# Mutating a Helical Minibinder against a HEPN Domain Protein

A loop tryptophan marked this site on a HEPN domain-containing protein from the Cyanobacteriota/Melainabacteria group. In the chain, it lay between a proline-rich stretch and a helix bearing both hydrophobic and charged side chains.

Target sequence: MAVDRKIMAKTYRLKSDESYKAACKSLDEQMYRAVCNRSWYAVMQIITAATYEDLTEVPVPADGKPNWKHERQSSLFRFLAKKHQLPKEQRGLAAEIDIMRERRNDADYVSPNERHANAQSAKRSLETAEKVRAAIFKLIGNRWDAHVQTVLAKDISNG

Starting binder, 63 residues: SSAALRASRAYMKALRASIAKLKKEGKPENELTIELYEELLRGEQADYKKAKAFAEKNGLPTN

This is the structural model for those sequences.
Amino acid sequence: MAVDRKIMAKTYRLKSDESYKAACKSLDEQMYRAVCNRSWYAVMQIITAATYEDLTEVPVPADGKPNWKHERQSSLFRFLAKKHQLPKEQRGLAAEIDIMRERRNDADYVSPNERHANAQSAKRSLETAEKVRAAIFKLIGNRWDAHVQTVLAKDISNG
Amino acid sequence: SSAALRASRAYMKALRASIAKLKKEGKPENELTIELYEELLRGEQADYKKAKAFAEKNGLPTN
Repeated sequence: MAVDRKIMAKTYRLKSDESYKAACKSLDEQMYRAVCNRSWYAVMQIITAATYEDLTEVPVPADGKPNWKHERQSSLFRFLAKKHQLPKEQRGLAAEIDIMRERRNDADYVSPNERHANAQSAKRSLETAEKVRAAIFKLIGNRWDAHVQTVLAKDISNG
Repeated sequence: SSAALRASRAYMKALRASIAKLKKEGKPENELTIELYEELLRGEQADYKKAKAFAEKNGLPTN
């Protein structure tokens, strides 16, 4: 069944906006595991949105399930960064995406050591989410730019 | 689980179909996309083989 890629891109962009906002609010409430979780989904969702905007062919299984696994998000980001010739320092975000995925895994699993239930880990994941979202918005161009600036400015000043 | 193995096979099938379609189109601008999808496919094949081997070793269904 054909997928309307523009609708999917918009849907995932809006989901990413909501996830990012929730991560910021969770940090304000010192809910560090929630920050790691919501920051991860903000990244996954904005990368997915970008692939629907950018690619002419997206692999969709016959059952219509989501097409990008959690383990593949850094590969997708490297692809986008290479295709659109992002600066070198922004290409390094792919490694940070892998690290924040592990923080999210630890936050979601029953873990006896609670390694990432702390402010430093949460802030690092939120910072990565901010940088990845900003890099993706730069790639997508002006149609997202005004909306993103309004959302980010409002949420950051309120948070 | 057999549901996870079935989902993995469906995803690999979708990846193979997309790679074949892009190669048939023959457009130079698709070369990076093909490389990406081949990388994703290799990773999924490796993960699938490990998951299947684990299921077989433990007498779990693989269909």

All structures and binding outcomes described here were computed, not measured.

At the start, the binder's first helix lay along the target loop from Glu57 to Pro61. Its second helix met the target's Trp68, Leu76 and Phe79 through leucines, and the target's Lys69 and Arg72 through acidic residues. Each step was made on, and compared with, the best design so far.

## Step 1: L32E and L40I

With L32E and L40I, the design came out far behind in the prediction. Binder Leu32 had rested against target Phe79, Lys82 and Lys83, and binder Leu40 against target Trp68 and Arg72. The variant could not be placed reliably; either the new charge or the altered branching may have spoiled the fit.

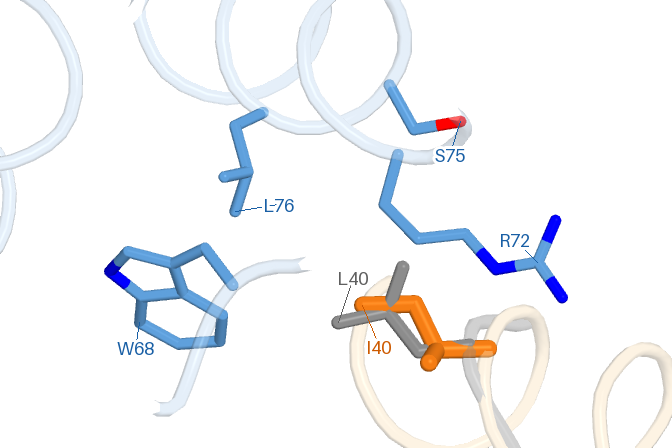
L40I overlaid on the earlier pose near target Trp68 and Arg72, with the old side chain gray, the new one orange and target residues blue. Here and below, any dashes link polar atoms that lie close in one sampled model; only those that persist from model to model count as bonds in the text.

## Step 2: L36A

L36A alone left the binder far behind in the prediction. Its Leu36 had covered target Leu76 and Phe79, and with alanine no convincing complex emerged. A methyl group was probably too small for this hydrophobic patch.

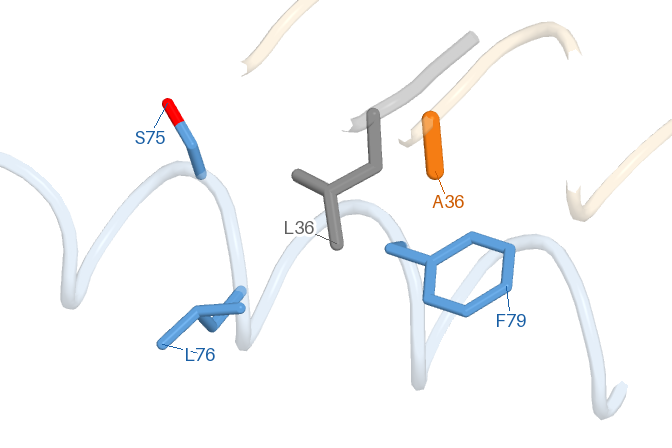
L36A beside target Ser75, Leu76 and Phe79.

## Step 3: A17K and T33M

The prediction put A17K with T33M far behind. Binder position 17 had no lasting contact before or after. Binder Thr33 had grazed target Leu55 and Phe79, whereas methionine pressed against Glu57 and Phe79. New contacts appeared elsewhere, but binder Lys21 lost its salt bridge to target Glu57, suggesting that the added bulk disturbed the fit along the loop.

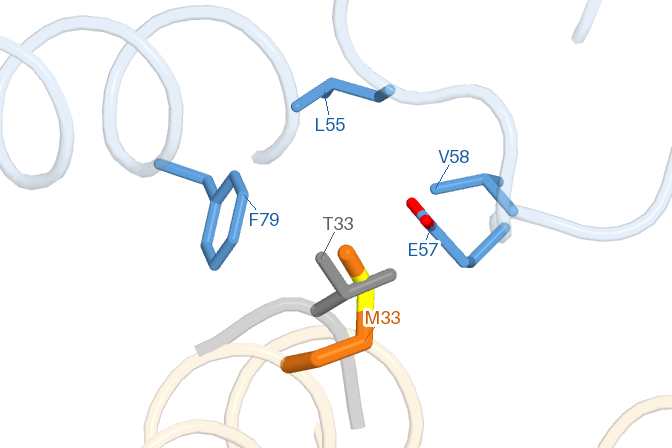
T33M among target Leu55, Glu57, Val58 and Phe79.

## Step 4: E39A

E39A came out far behind in the prediction. Binder Glu39 had hydrogen-bonded to target Ser75, while alanine made no steady contact. The serine hydroxyl apparently benefited from a polar partner long enough to reach it.

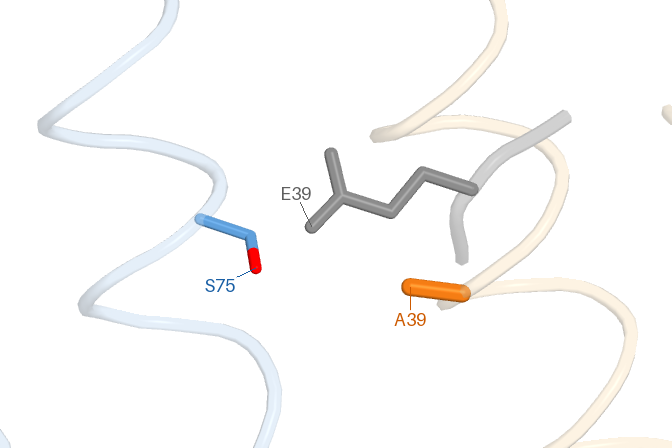
E39A opposite target Ser75.

## Step 5: L15E and L40K

Together, L15E and L40K fell far behind in the prediction. Binder Leu15 had touched target Pro59, and Leu40 the target's Trp68 and Arg72. No dependable binding mode remained, plausibly because burying a charge in place of leucine is costly.

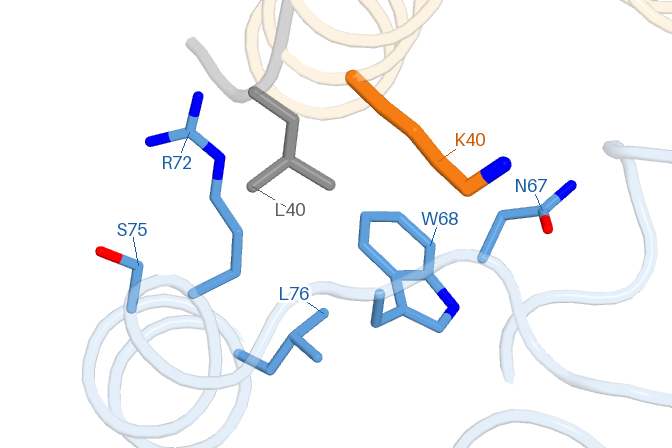
L40K near target Trp68, Arg72 and Leu76.

## Step 6: L22I, L36A and E39D

The combination of L22I, L36A and E39D finished far behind in the prediction. The original residues had met target Glu57, the Leu76 and Phe79 patch, and Ser75, respectively; the variant's placement was uncertain. L36A had been damaging alone, so little could be learned about its companions.

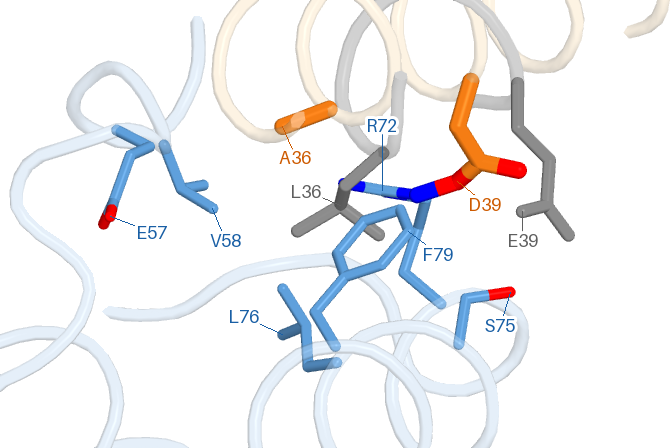
L36A and E39D with target Ser75, Leu76 and Phe79.

## Step 7: E39R, L40E and E44K

E39R, L40E and E44K set the design far behind in the prediction. No trustworthy pose was found. Binder Glu44 had formed a salt bridge with target Lys69, which a lysine would be expected to repel. The other mutations replaced the partners of target Ser75 and Trp68 and may also have contributed.

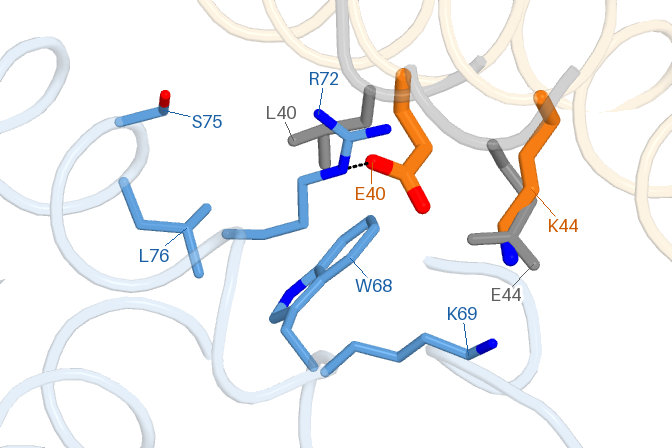
L40E and E44K near target Trp68, Lys69 and Arg72.

## Step 8: G43M

G43M came out ahead in the prediction and was carried forward. Binder Gly43 had offered target Arg72 a backbone hydrogen bond; methionine instead lay against that residue. The gain may have come from covering arginine's hydrocarbon stem, or from steadying the helix by replacing a flexible glycine.

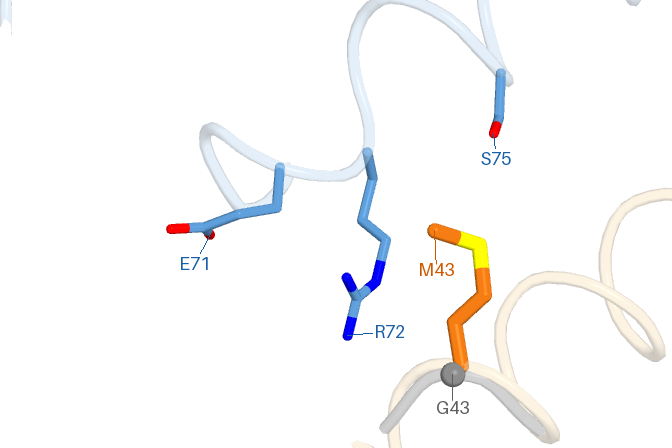
G43M beside target Glu71, Arg72 and Ser75.

## Step 9: T33V, L36I and E39Q

Added to the G43M design, T33V, L36I and E39Q landed far behind in the prediction. Binder Thr33 and Glu39 had only brushed the target, whereas Leu36 had sat against target Leu76 and Phe79. The variant had no reliable pose. Valine and isoleucine both branch near the backbone, which may have strained the helix or its packing.

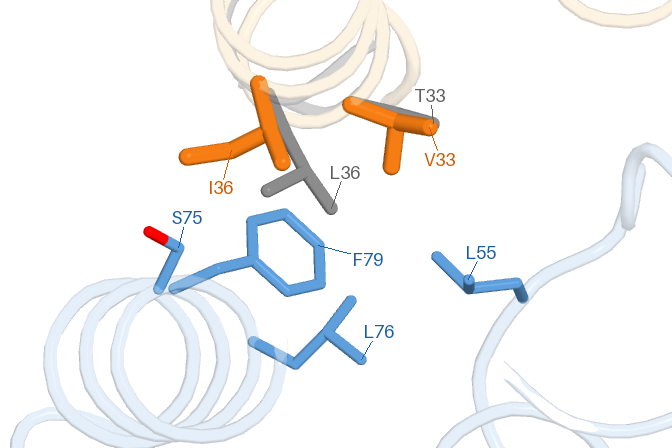
L36I and T33V overlaid on the earlier pose near target Leu55, Leu76 and Phe79.

## Step 10: A10V, Y11A and L22V

A10V, Y11A and L22V came out far behind in the prediction. Binder Tyr11 had leaned on target Pro61, but Ala11, like Val10, merely grazed target Ala62. Binder Val22 lost leucine's contact with target Glu57, and neighboring contacts to Pro59 and Glu57 vanished too. The first helix seemed to have loosened from the loop.

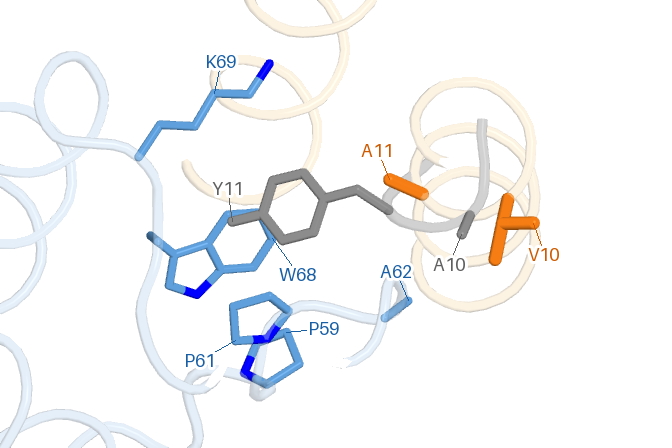
Y11A and A10V by target Pro59, Pro61 and Ala62.

## Step 11: S8W, L22N and M43D

The prediction placed S8W, L22N and M43D far behind. Binder Ser8 had lacked a steady partner, while Leu22 and Met43 had lain against target Glu57 and Arg72, respectively. Short polar replacements may have forfeited that packing, but without a credible complex the cause stayed open.

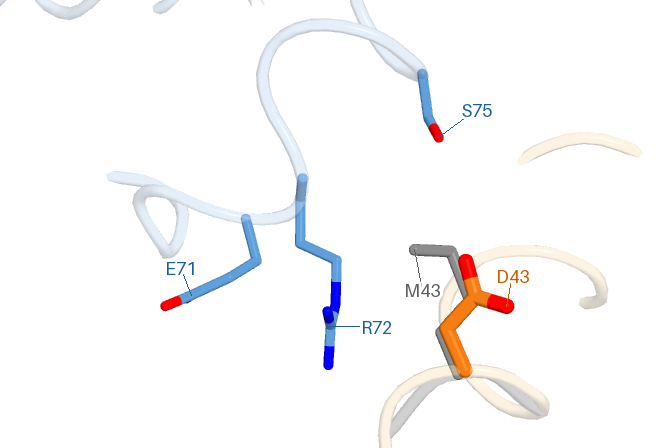
M43D overlaid on the earlier pose beside target Glu71 and Arg72.

## Step 12: T33M

On its own, T33M fell far behind the G43M design in the prediction. Methionine turned a glancing contact with target Phe79 into real packing, but binder Ser18 and Lys21 both let go of target Glu57. In this setting, the new contacts apparently did not repay the rearrangement.

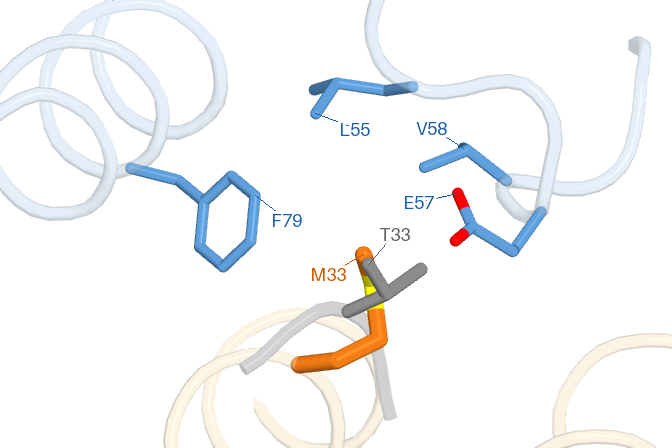
T33M with target Leu55, Glu57, Val58 and Phe79.

## Step 13: Y11F, S18D and D47R

With Y11F, S18D and D47R, the binder ended far behind in the prediction. It could not be positioned with confidence. Phenylalanine retained the ring that had met target Pro61, but the other mutations risked repulsion: binder Ser18 had hydrogen-bonded to the target's acidic Glu57, and Asp47 had paired with its basic Arg72.

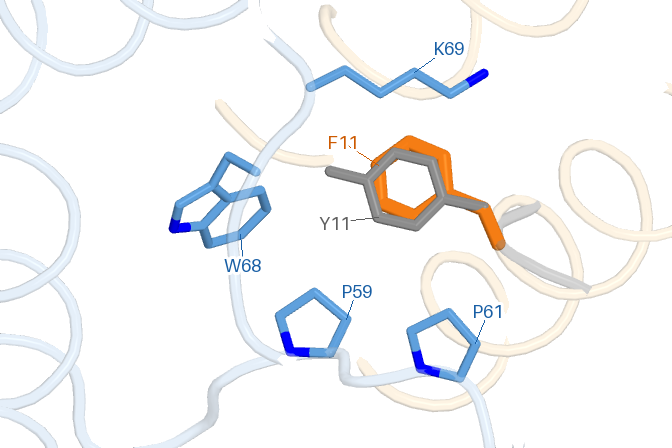
Y11F overlaid on the earlier pose near target Pro59, Pro61 and Trp68.

## Step 14: Y37F, L40F and D47Y

The aromatic set Y37F, L40F and D47Y came out far behind in the prediction. Binder Phe37 lacked tyrosine's hydrogen bond to the target Glu57 backbone, and Tyr47 gave up the salt bridge to target Arg72. Binder Phe40 additionally reached target Ser75 and Leu76, while binder Leu36 lost touch with Leu76, possibly through crowding.

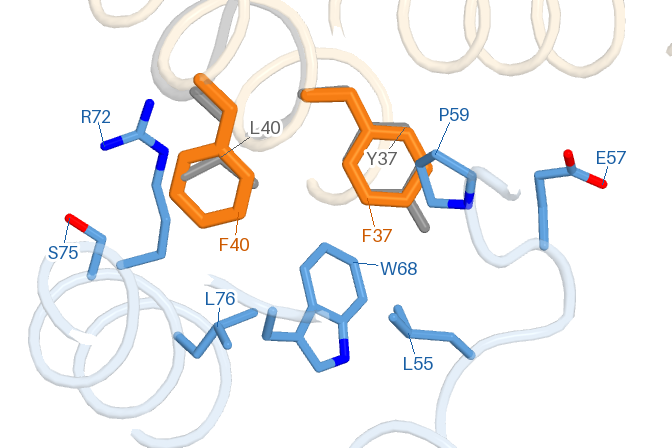
Y37F and L40F among target Glu57, Pro59, Trp68 and Leu76.

## Step 15: L36E, E39V and E44N

L36E, E39V and E44N left the design far behind in the prediction. No well-defined complex resulted. Likely burdens were a charge where binder Leu36 had covered target Leu76 and Phe79, and a neutral amide where binder Glu44 had bridged target Lys69 and Arg72.

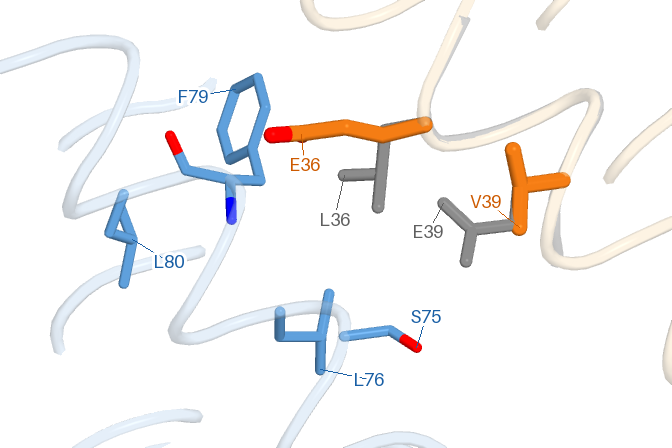
L36E and E39V overlaid on the earlier pose by target Ser75, Leu76 and Phe79.

## Step 16: Y37L, L40M and A51E

Y37L, L40M and A51E moved ahead in the prediction, joining G43M in the best design so far. Binder Tyr37 had spanned target Leu55, Glu57, Pro59 and Trp68; leucine settled on Val58 instead. Binder position 40 shifted from target Trp68 and Arg72 to Val58 and Leu76, while position 51 still made no steady contact.

Binder Tyr11 gained a hydrogen bond to the target Pro59 backbone, though Ser18 and Lys21 lost their bonds to target Glu57. Hydrophobic packing around target Val58 may have outweighed those losses, but no mutation was isolated.

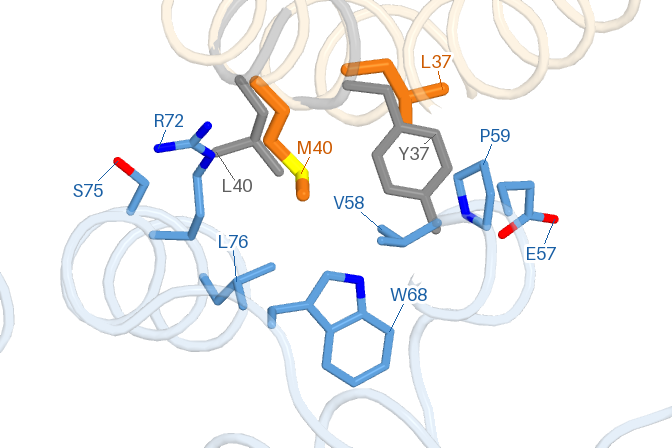
Y37L and L40M around target Val58, Trp68 and Leu76.

## Step 17: K23R and T33M

K23R with T33M came out ahead in the prediction, and both were kept. Binder position 23 had no steady contact in either form. Binder Thr33 already lay against target Glu57 and Phe79, and methionine added Leu55 and Val58 with no losses elsewhere. The smaller Leu37 may have made room that was missing in steps 3 and 12, although a contribution from K23R could not be excluded.

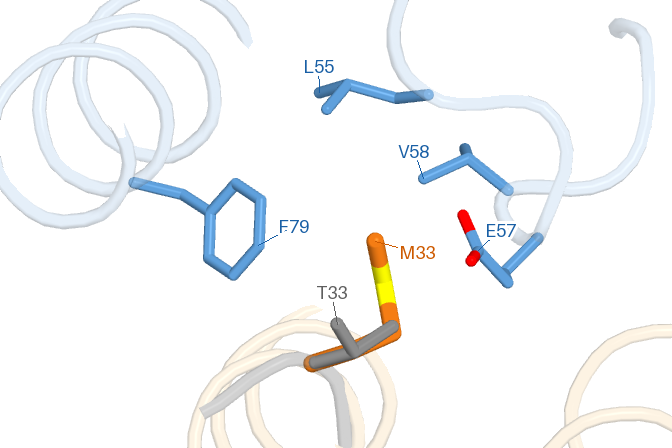
T33M next to target Leu55, Glu57, Val58 and Phe79.

## The final design

The best design overall carried K23R, T33M, Y37L, L40M, G43M and A51E, and came out far ahead of the start in the prediction, with a confidently modelled interface.

Final sequence: SSAALRASRAYMKALRASIAKLRKEGKPENELMIELLEEMLRMEQADYKKEKAFAEKNGLPTN

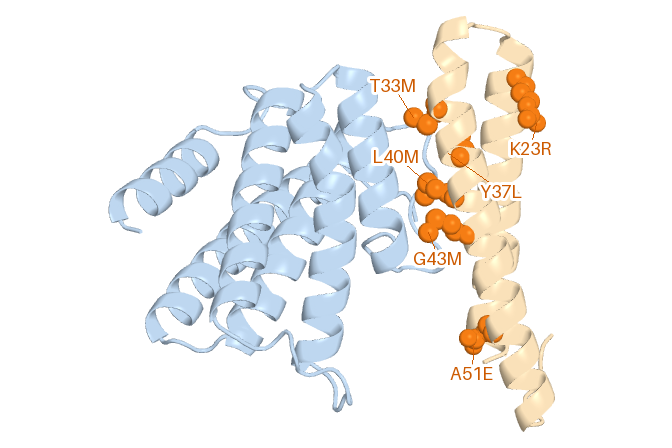
The final complex, with the target pale blue, the binder pale orange and side chains that differ from the start as orange spheres.

## What this target wanted from a binder

The predictions favored a stripe of leucines and methionines on the binder's second helix: Leu32, Met33, Leu36, Leu37 and Met40, together covering target Leu55, Val58, Leu76 and Phe79. Methionine at 33 was favored only in the design that also had Leu37 and Met40. Further along, binder Glu39 supplied a polar partner for target Ser75, Met43 a long nonpolar cover for target Arg72, and Glu44 and Asp47 negative charges for target Lys69 and Arg72. On the first helix, binder Tyr11, Ala14 and Leu15 held target Pro59, while Ser18 and Leu22 met target Glu57.

The predictions most clearly disfavored alanine at binder position 36 or 39. Combined mutations also argued, less directly, against charges in the hydrophobic stripe, smaller side chains along the target loop, and basic residues facing target Lys69 and Arg72.